# Side-chain replacements in an antibody Fv against a Copia-like domain

Target, from a Solanaceae retrotransposon Copia-like N-terminal domain-containing protein: MSNLSKLEFVALDVTGKNYLSWVLNAEIHLAAKGFDATITQGNEASSQDKAKTMIFIHHHLDEGLKIEYLTVKDSLELWTDLKERYDHLKATMLPTARYE

Starting antibody Fv: VH: QVQLPESGPRLVKPSETLSLTCSVSGESVNNIYTMWTWIRQHPGKGLEWIGNILFTGKTNYSPSLKTRLTISIDTSKNQFYLRLNSATAADTAVYYCARGRISVTPTVANLQGMDVWGQGTTVTVSS VL: DIVMTQSPLSLPVTPGEPASISCRSSQSLLYYDGKNYLDWYLQKPGQSPQLLIYLASNRASGVPDRFSGSGSGTYFTLKISRVEAEDVGVYYCMQSFEFPATFGQGTKVEIK

Predicted starting complex, target first:
């Protein structure tokens, strides 16, 4: 890691206001790193890849979110839990972002 | 000095709601680095984790109690609460509130134990 | 749920001698941050529990250095290098790796 404070994209806000942008950026970066399997249902990803994915996701979470999910130890579980919490916001935010 | 006295009725009738208060002094219940926790101990038995609540209002509950359990915070009173509906004799215990500490780094948050405990309050569920 | 198993359940001790308590978890408590999510508590007679050790090996504030924790993965040990009379009570290990947090059954330490 060249700089621990440097983010590849904006961290997920606790309100989820940036969830659509965040999830798209996270998916692209995980795929580029070869870790897309770690967030896929039924995966047999290695424990090392899952750990790297956990580090990456946590690095892109607001501090409050790191705290709320501190006991979720599996990358797919964390990814799924965030989706369940915030995915509803796509319907209310996407049309506004498109037409502004 | 952080203190966590528990309070509430000592006797609860079966089917009624067991309600307890943890009064926090020396620290705000809104502290983001704290996991506010309820623990109980049945007569002559070990410790059982009940659940916790974070500054955001997010809760985690013991699966065996989840359907009857509510933990909440009141920031204006600097307190957090335990409600256990439909009490039975199996809920007879000493109840503790405790402060769980959280450490955060850029890539991880971790629990560092429950470093402050209340004195405990005995609740008996009996006719 | 992670099952925590303590041994022994009863430990008679002589003041001045060492004591050791073990705790085994049904799954690894080691996380990618290199830490084991295992705490030790002491409940003295008539008192609330008090934190002794967190993250397997770190002494809590105010805990004497005669107490030490060690272990990794699924097996953990609490050691008291020289037992004192005030060390009597019930010792619990607890995992904080996942919710529900779970305790061992307790180890009752008492003077012979």

The site spans helical target residues A51 to Y69 and the following loop, L70 to K73. Antibody residues are marked VH or VL and numbered sequentially along each chain; unmarked residues belong to the target.

All structures here are computer models, and every outcome is a prediction drawn from them. Each round is compared with the parent sequence, the best design so far.

## Round 1: VH Y33H and VH L111T

What do histidine in CDR-H1 and threonine in CDR-H3 do? They are predicted to be deleterious. VH H33 keeps the tyrosine's hydrogen bond to E63 but loses its packing against E63 and I67, while VH T111 still meets L70. The smaller ring may cover the helix less well.

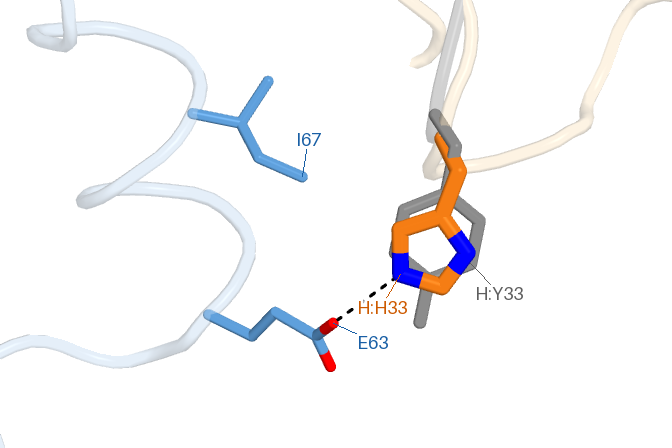
VH Y33H near E63 and I67, with the old side chain gray, the new one orange and target residues blue. Each close-up shows one of several predicted models, with close polar atoms joined by dashes; a bond that most other predictions lack is treated as absent in the text.

## Round 2: VH I32M, VH T56S and VL E98L

How do these CDR-H1, CDR-H2 and CDR-L3 replacements fare? Computed binding goes up, and all become part of the parent sequence. VH M32 rests against E63 and I67, which isoleucine only grazed. VH S56 keeps the hydrogen bond to E68, and VL L98 reaches K73. Added nonpolar contact plausibly helps, though no replacement is isolated.

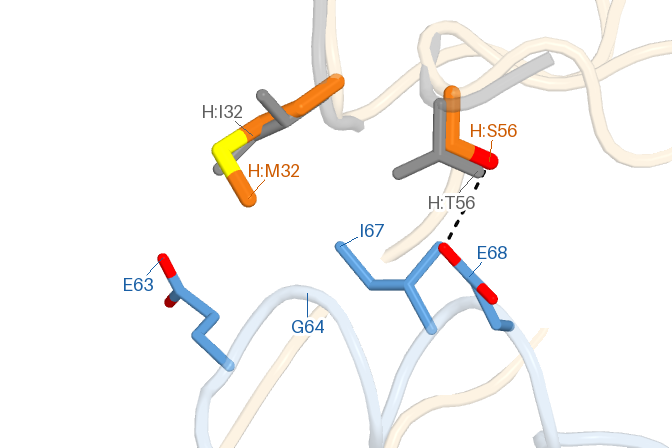
VH I32M and VH T56S with E63, G64, I67 and E68.

## Round 3: VH I102E and VL Y31H

What about glutamate in CDR-H3 and histidine in CDR-L1? The design is far less likely to bind, by the model, which cannot place it reliably. VH I102 lay against I67 and L70, and VL Y31 against K73. Burying a charge on that hydrophobic pair is probably costly.

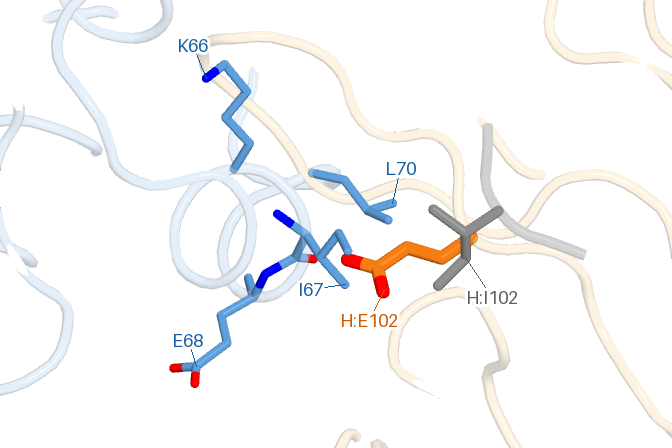
VH I102E laid onto the parent's pose, with K66, I67, E68 and L70.

## Round 4: VH A109R and VL F97W

What happens with larger side chains in CDR-H3 and CDR-L3? The pair is predicted to bind worse. VH R109 forms a salt bridge with E63 but leaves L70, and VL W97 loses the backbone hydrogen bond to K73. VH V104 also comes off E63 and I67, suggesting crowding.

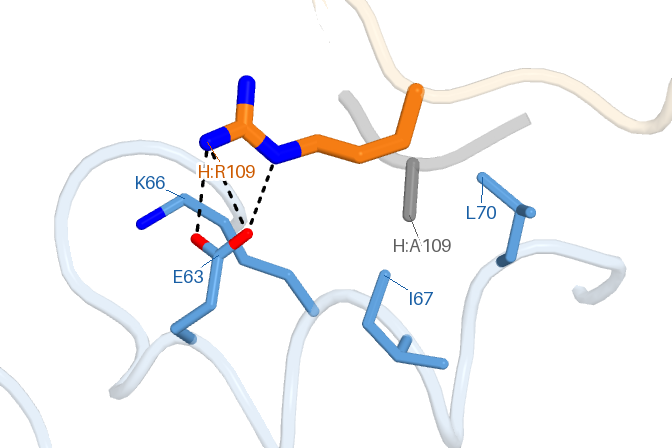
VH A109R with E63, K66, I67 and L70.

## Round 5: VH P106D, VH A109G and VL Y32F

How does this CDR-H3 and CDR-L1 combination compare? Computed binding goes down. VH D106 retains the backbone hydrogen bond to K66, and VL F32 still covers M54 and I55. VH G109, however, gives up alanine's packing against K66, I67 and L70, so the missing methyl may matter.

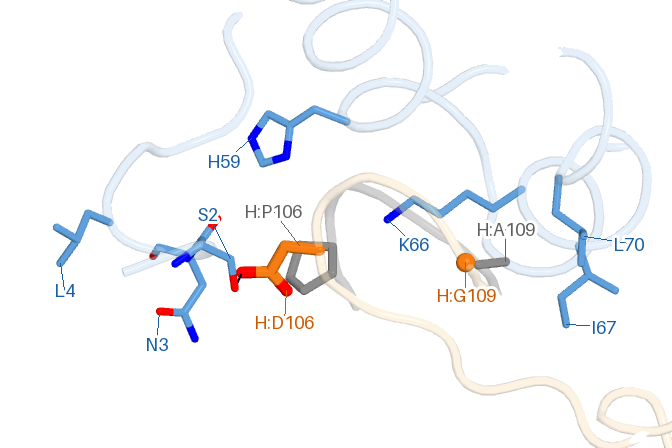
VH P106D and VH A109G near H59, K66, I67 and L70.

## Round 6: VH T107P and VL F97L

Do proline in CDR-H3 and leucine in CDR-L3 change the prediction? The design is inferior by the score. VH P107 keeps I55 and H59 but loses L4. VL L97 only brushes K73, without the backbone hydrogen bond. Hydrogen bonds to E68 and K66 also vanish, perhaps through a shift in the fit.

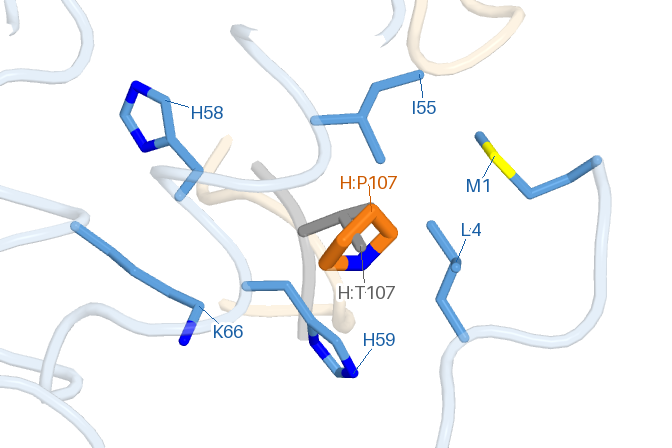
VH T107P near L4, I55, H58 and H59.

## Round 7: VH K58R and VL F97Y

What do these conservative CDR-H2 and CDR-L3 replacements do? They are predicted to be beneficial and are carried forward. VH R58 keeps the hydrogen bond to the E68 backbone and extends to Y69, while VL Y97 preserves the K73 contacts. Arginine's broad, flat end may suit Y69, although CDR-H3 loses some contact with K66 and L70.

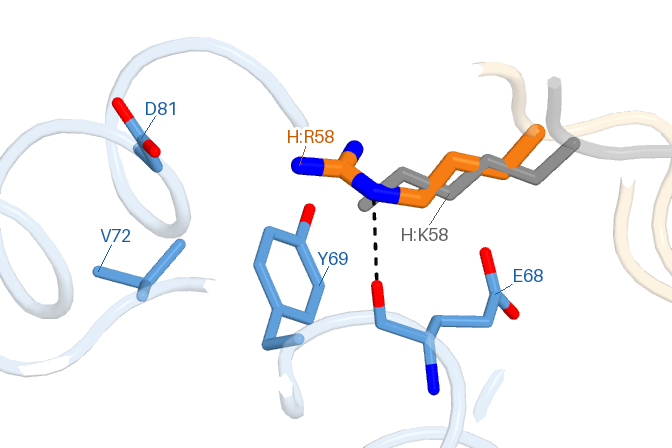
VH K58R with E68, Y69, V72 and D81.

## Round 8: VH M32I, VL Y31D and VL Y97L

What follows from these CDR-H1, CDR-L1 and CDR-L3 replacements? Computed binding falls sharply. VL D31 makes a salt bridge with K73, but VL L97 loses its hold on that lysine and VH I32 no longer reaches E63. The charge pair apparently cannot offset the losses.

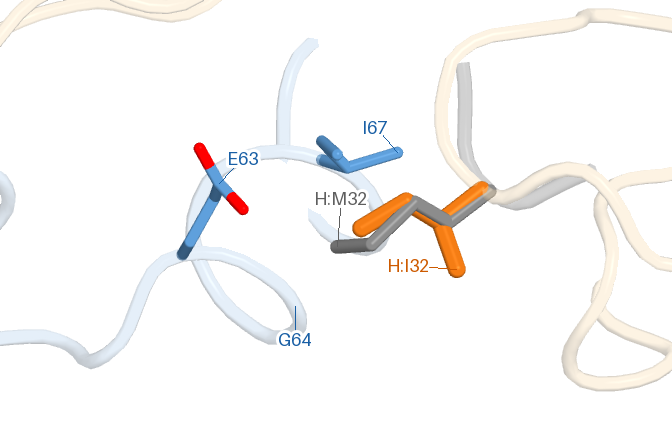
VH M32I with E63, G64 and I67.

## Round 9: VH Y33F, VH V108R and VL Y31F

What if the CDR-H1 and CDR-L1 tyrosines become phenylalanine and CDR-H3 takes an arginine? The design is less likely to bind, by the model. Both rings keep their packing, but VH F33 cannot hydrogen-bond to E63, and the VL Y97 bond to K73 disappears. VH R108 stays peripheral. The lost hydrogen bonds may explain the decline.

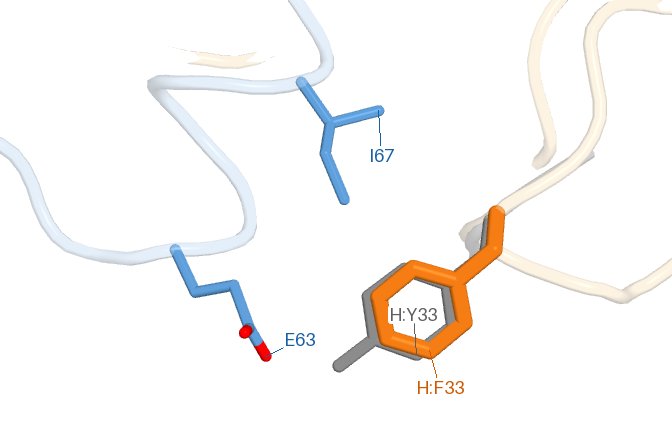
VH Y33F with E63 and I67.

## Round 10: VH M32I and VH T107P

How do these CDR-H1 and CDR-H3 replacements behave together? They are predicted to be deleterious. VH I32 keeps I67 but loses E63, and VH P107 still meets I55 and H59. Methionine's reach may matter, or proline may constrain the loop unfavorably.

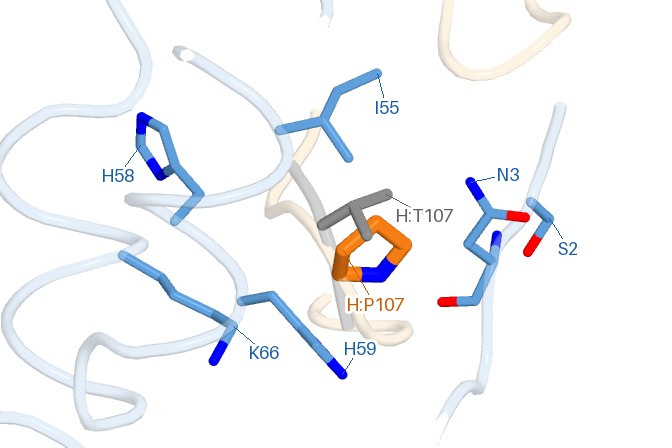
VH T107P near I55, H58, H59 and K66.

## Round 11: VH T105W, VL Y31E and VL Y97E

What comes of tryptophan in CDR-H3 and glutamates in CDR-L1 and CDR-L3? The design is predicted to bind much worse. Both glutamates merely skim K73, where the tyrosines lay against it, and VH W105 finds no stable partner. Rings along the lysine's hydrocarbon stem seem more useful than nearby negative charge.

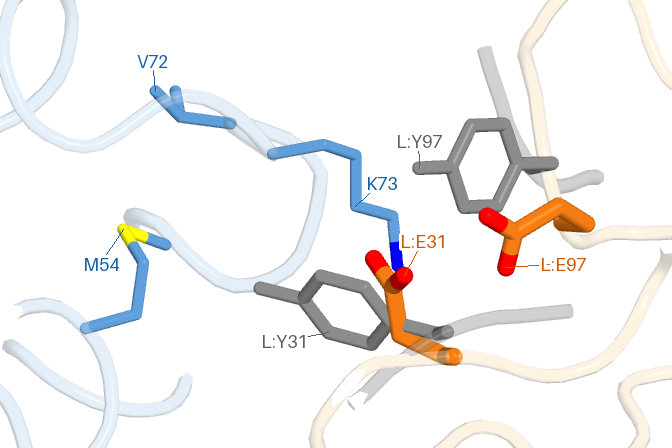
VL Y31E and VL Y97E with M54, V72 and K73.

## Round 12: VH T105V, VH P106D and VL Y32P

How does moving a proline from CDR-H3 to CDR-L1, alongside a valine replacement, fare? It is far inferior by the score. VL P32 keeps A51 and I55 but loses M54, and VL Y97 comes away from K73. The replaced VH residues make little contact before or after. Proline may distort the light-chain surface.

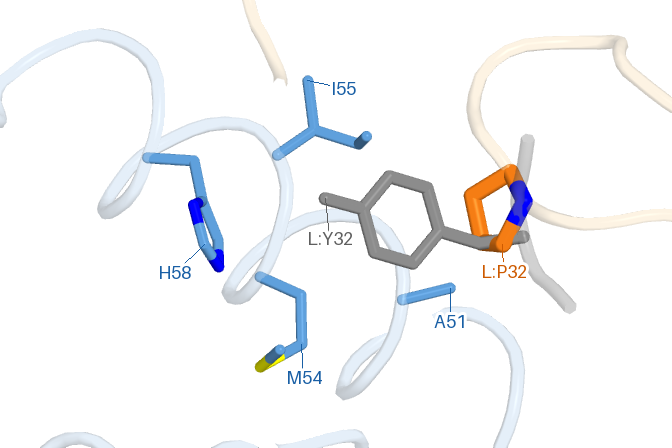
VL Y32P with A51, M54, I55 and H58.

## Round 13: VH V104T, VL Y32F and VL F99S

What do these CDR-H3, CDR-L1 and CDR-L3 replacements do? They are predicted to be neutral and are not kept. VH T104 adds a hydrogen bond to E63, VL F32 retains A51, M54 and I55, and VL S99 largely lets go of T71. Gain and loss may cancel.

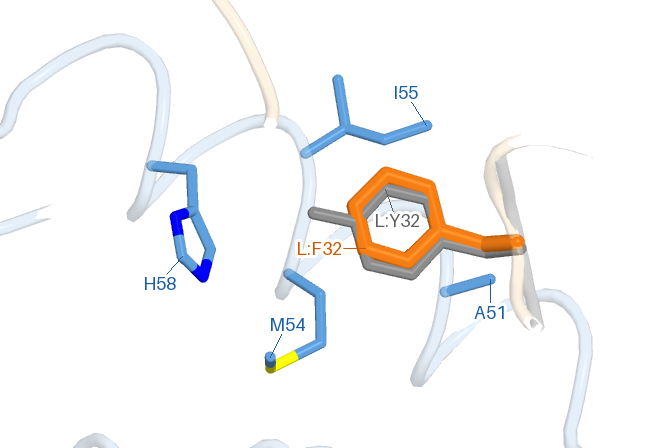
VL Y32F with A51, M54, I55 and H58.

## Round 14: VH V108S and VL S96T

What about serine in CDR-H3 and threonine in CDR-L3? The pair is predicted to bind better and joins the parent sequence. VH 108 remains marginal near H58, as does VL 96 near K73, while VH F55 gains contact with I67. The contacts do not clearly explain the improvement.

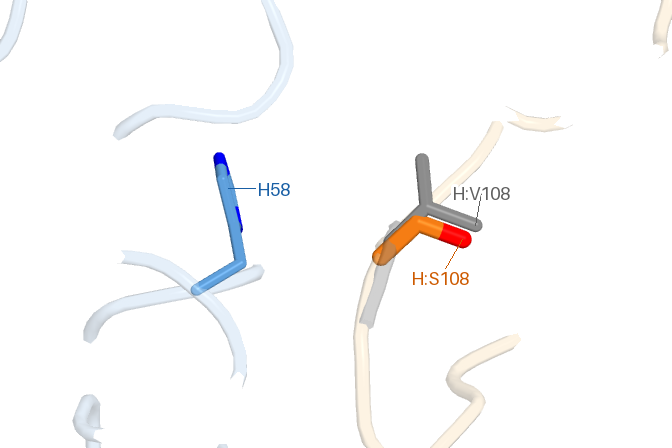
VH V108S beside H58.

## Round 15: VH R58T, VH S108H and VL Y32L

How does this CDR-H2, CDR-H3 and CDR-L1 set compare? Computed binding drops steeply. VH T58 hydrogen-bonds to E68 but loses arginine's backbone bond and its packing against E68 and Y69. VH H108 stays peripheral, and VL L32 keeps the tyrosine's partners. Shortening VH 58 is a plausible cause.

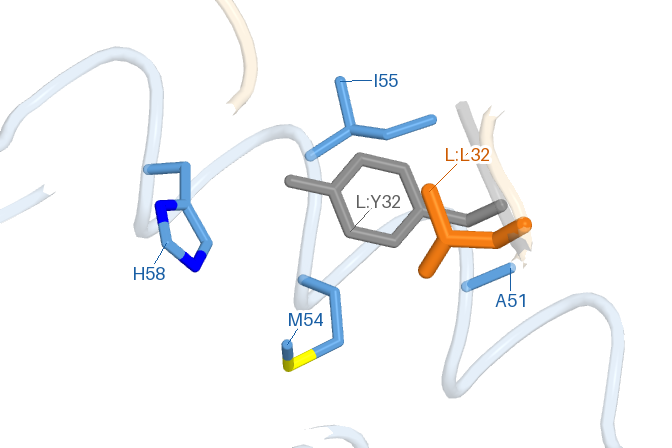
VL Y32L with A51, M54, I55 and H58.

## Round 16: VL Y31W and VL F99Y

What do different aromatics in CDR-L1 and CDR-L3 do? The design is less likely to bind, by the model. VL W31 reaches M54 but loses tyrosine's hydrogen bond to the V72 backbone, while VL Y99 still meets T71. VH contacts with I67 and L70 also slip, perhaps because the larger ring shifts the pose.

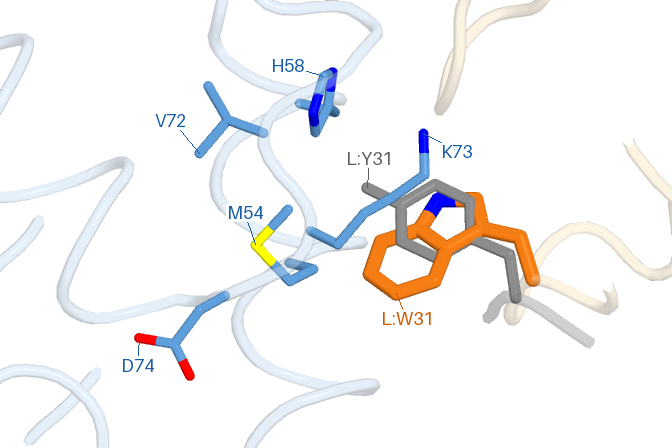
VL Y31W near M54, V72 and K73.

## Round 17: VH T34L and VH N60L

What do leucines in CDR-H1 and CDR-H2 do? Computed binding is essentially unchanged, so the parent sequence stays. VH 34 has no lasting target contact either way. VH L60 settles against T71, which asparagine only brushed, but VH F55 leaves I67, possibly offsetting that gain.

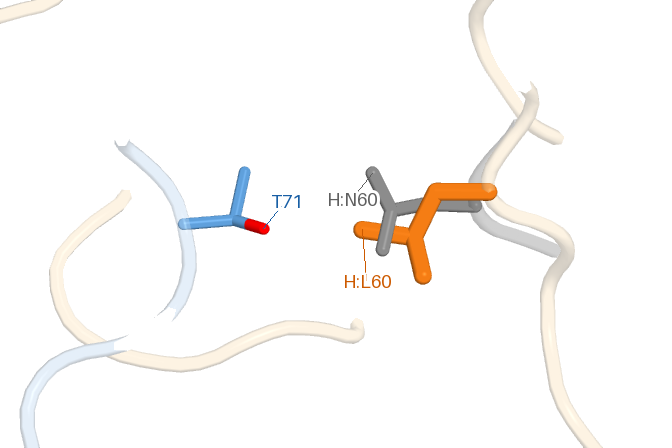
VH N60L beside T71.

## What the target wants from a binder

The best design comes from round 14 and is predicted to bind far better than the start. It carries VH I32M, T56S, K58R and V108S, with VL S96T, F97Y and E98L.

Final sequence: VH: QVQLPESGPRLVKPSETLSLTCSVSGESVNNMYTMWTWIRQHPGKGLEWIGNILFSGRTNYSPSLKTRLTISIDTSKNQFYLRLNSATAADTAVYYCARGRISVTPTSANLQGMDVWGQGTTVTVSS VL: DIVMTQSPLSLPVTPGEPASISCRSSQSLLYYDGKNYLDWYLQKPGQSPQLLIYLASNRASGVPDRFSGSGSGTYFTLKISRVEAEDVGVYYCMQTYLFPATFGQGTKVEIK

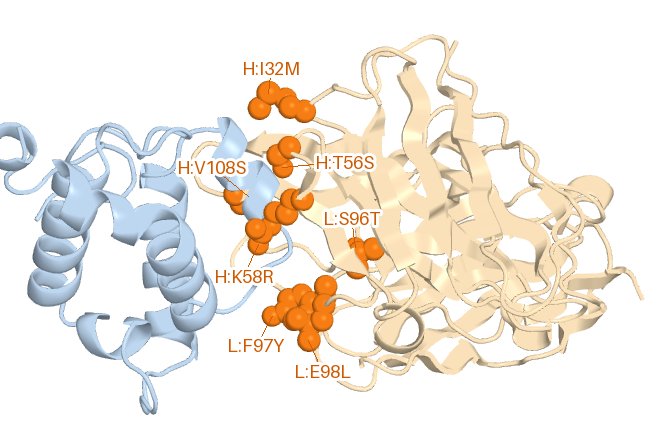
The final complex, with the target pale blue, the binder pale orange and side chains that differ from the start as orange spheres.

Because replacements come in groups, single-position preferences are inferences. The predictions favor hydrophobic cover over I67 and L70, supplied by VH M32, M35, F55, I102 and a small VH A109. They favor hydrogen bonds to the flanking glutamates: VH Y33 for E63, and VH S56 and the long VH R58 for E68, with the arginine also reaching Y69.

On the light chain, they favor tyrosines at VL 31 and 97 around K73, joined by VL L98, and an aromatic ring at VL 32 over A51, M54 and I55.

They disfavor charge at VH 102, acids replacing the rings beside K73, tryptophan at VL 31 or 97, and proline at VH 107 or VL 32. Both designs that gain a salt bridge while losing other contacts are predicted to bind worse.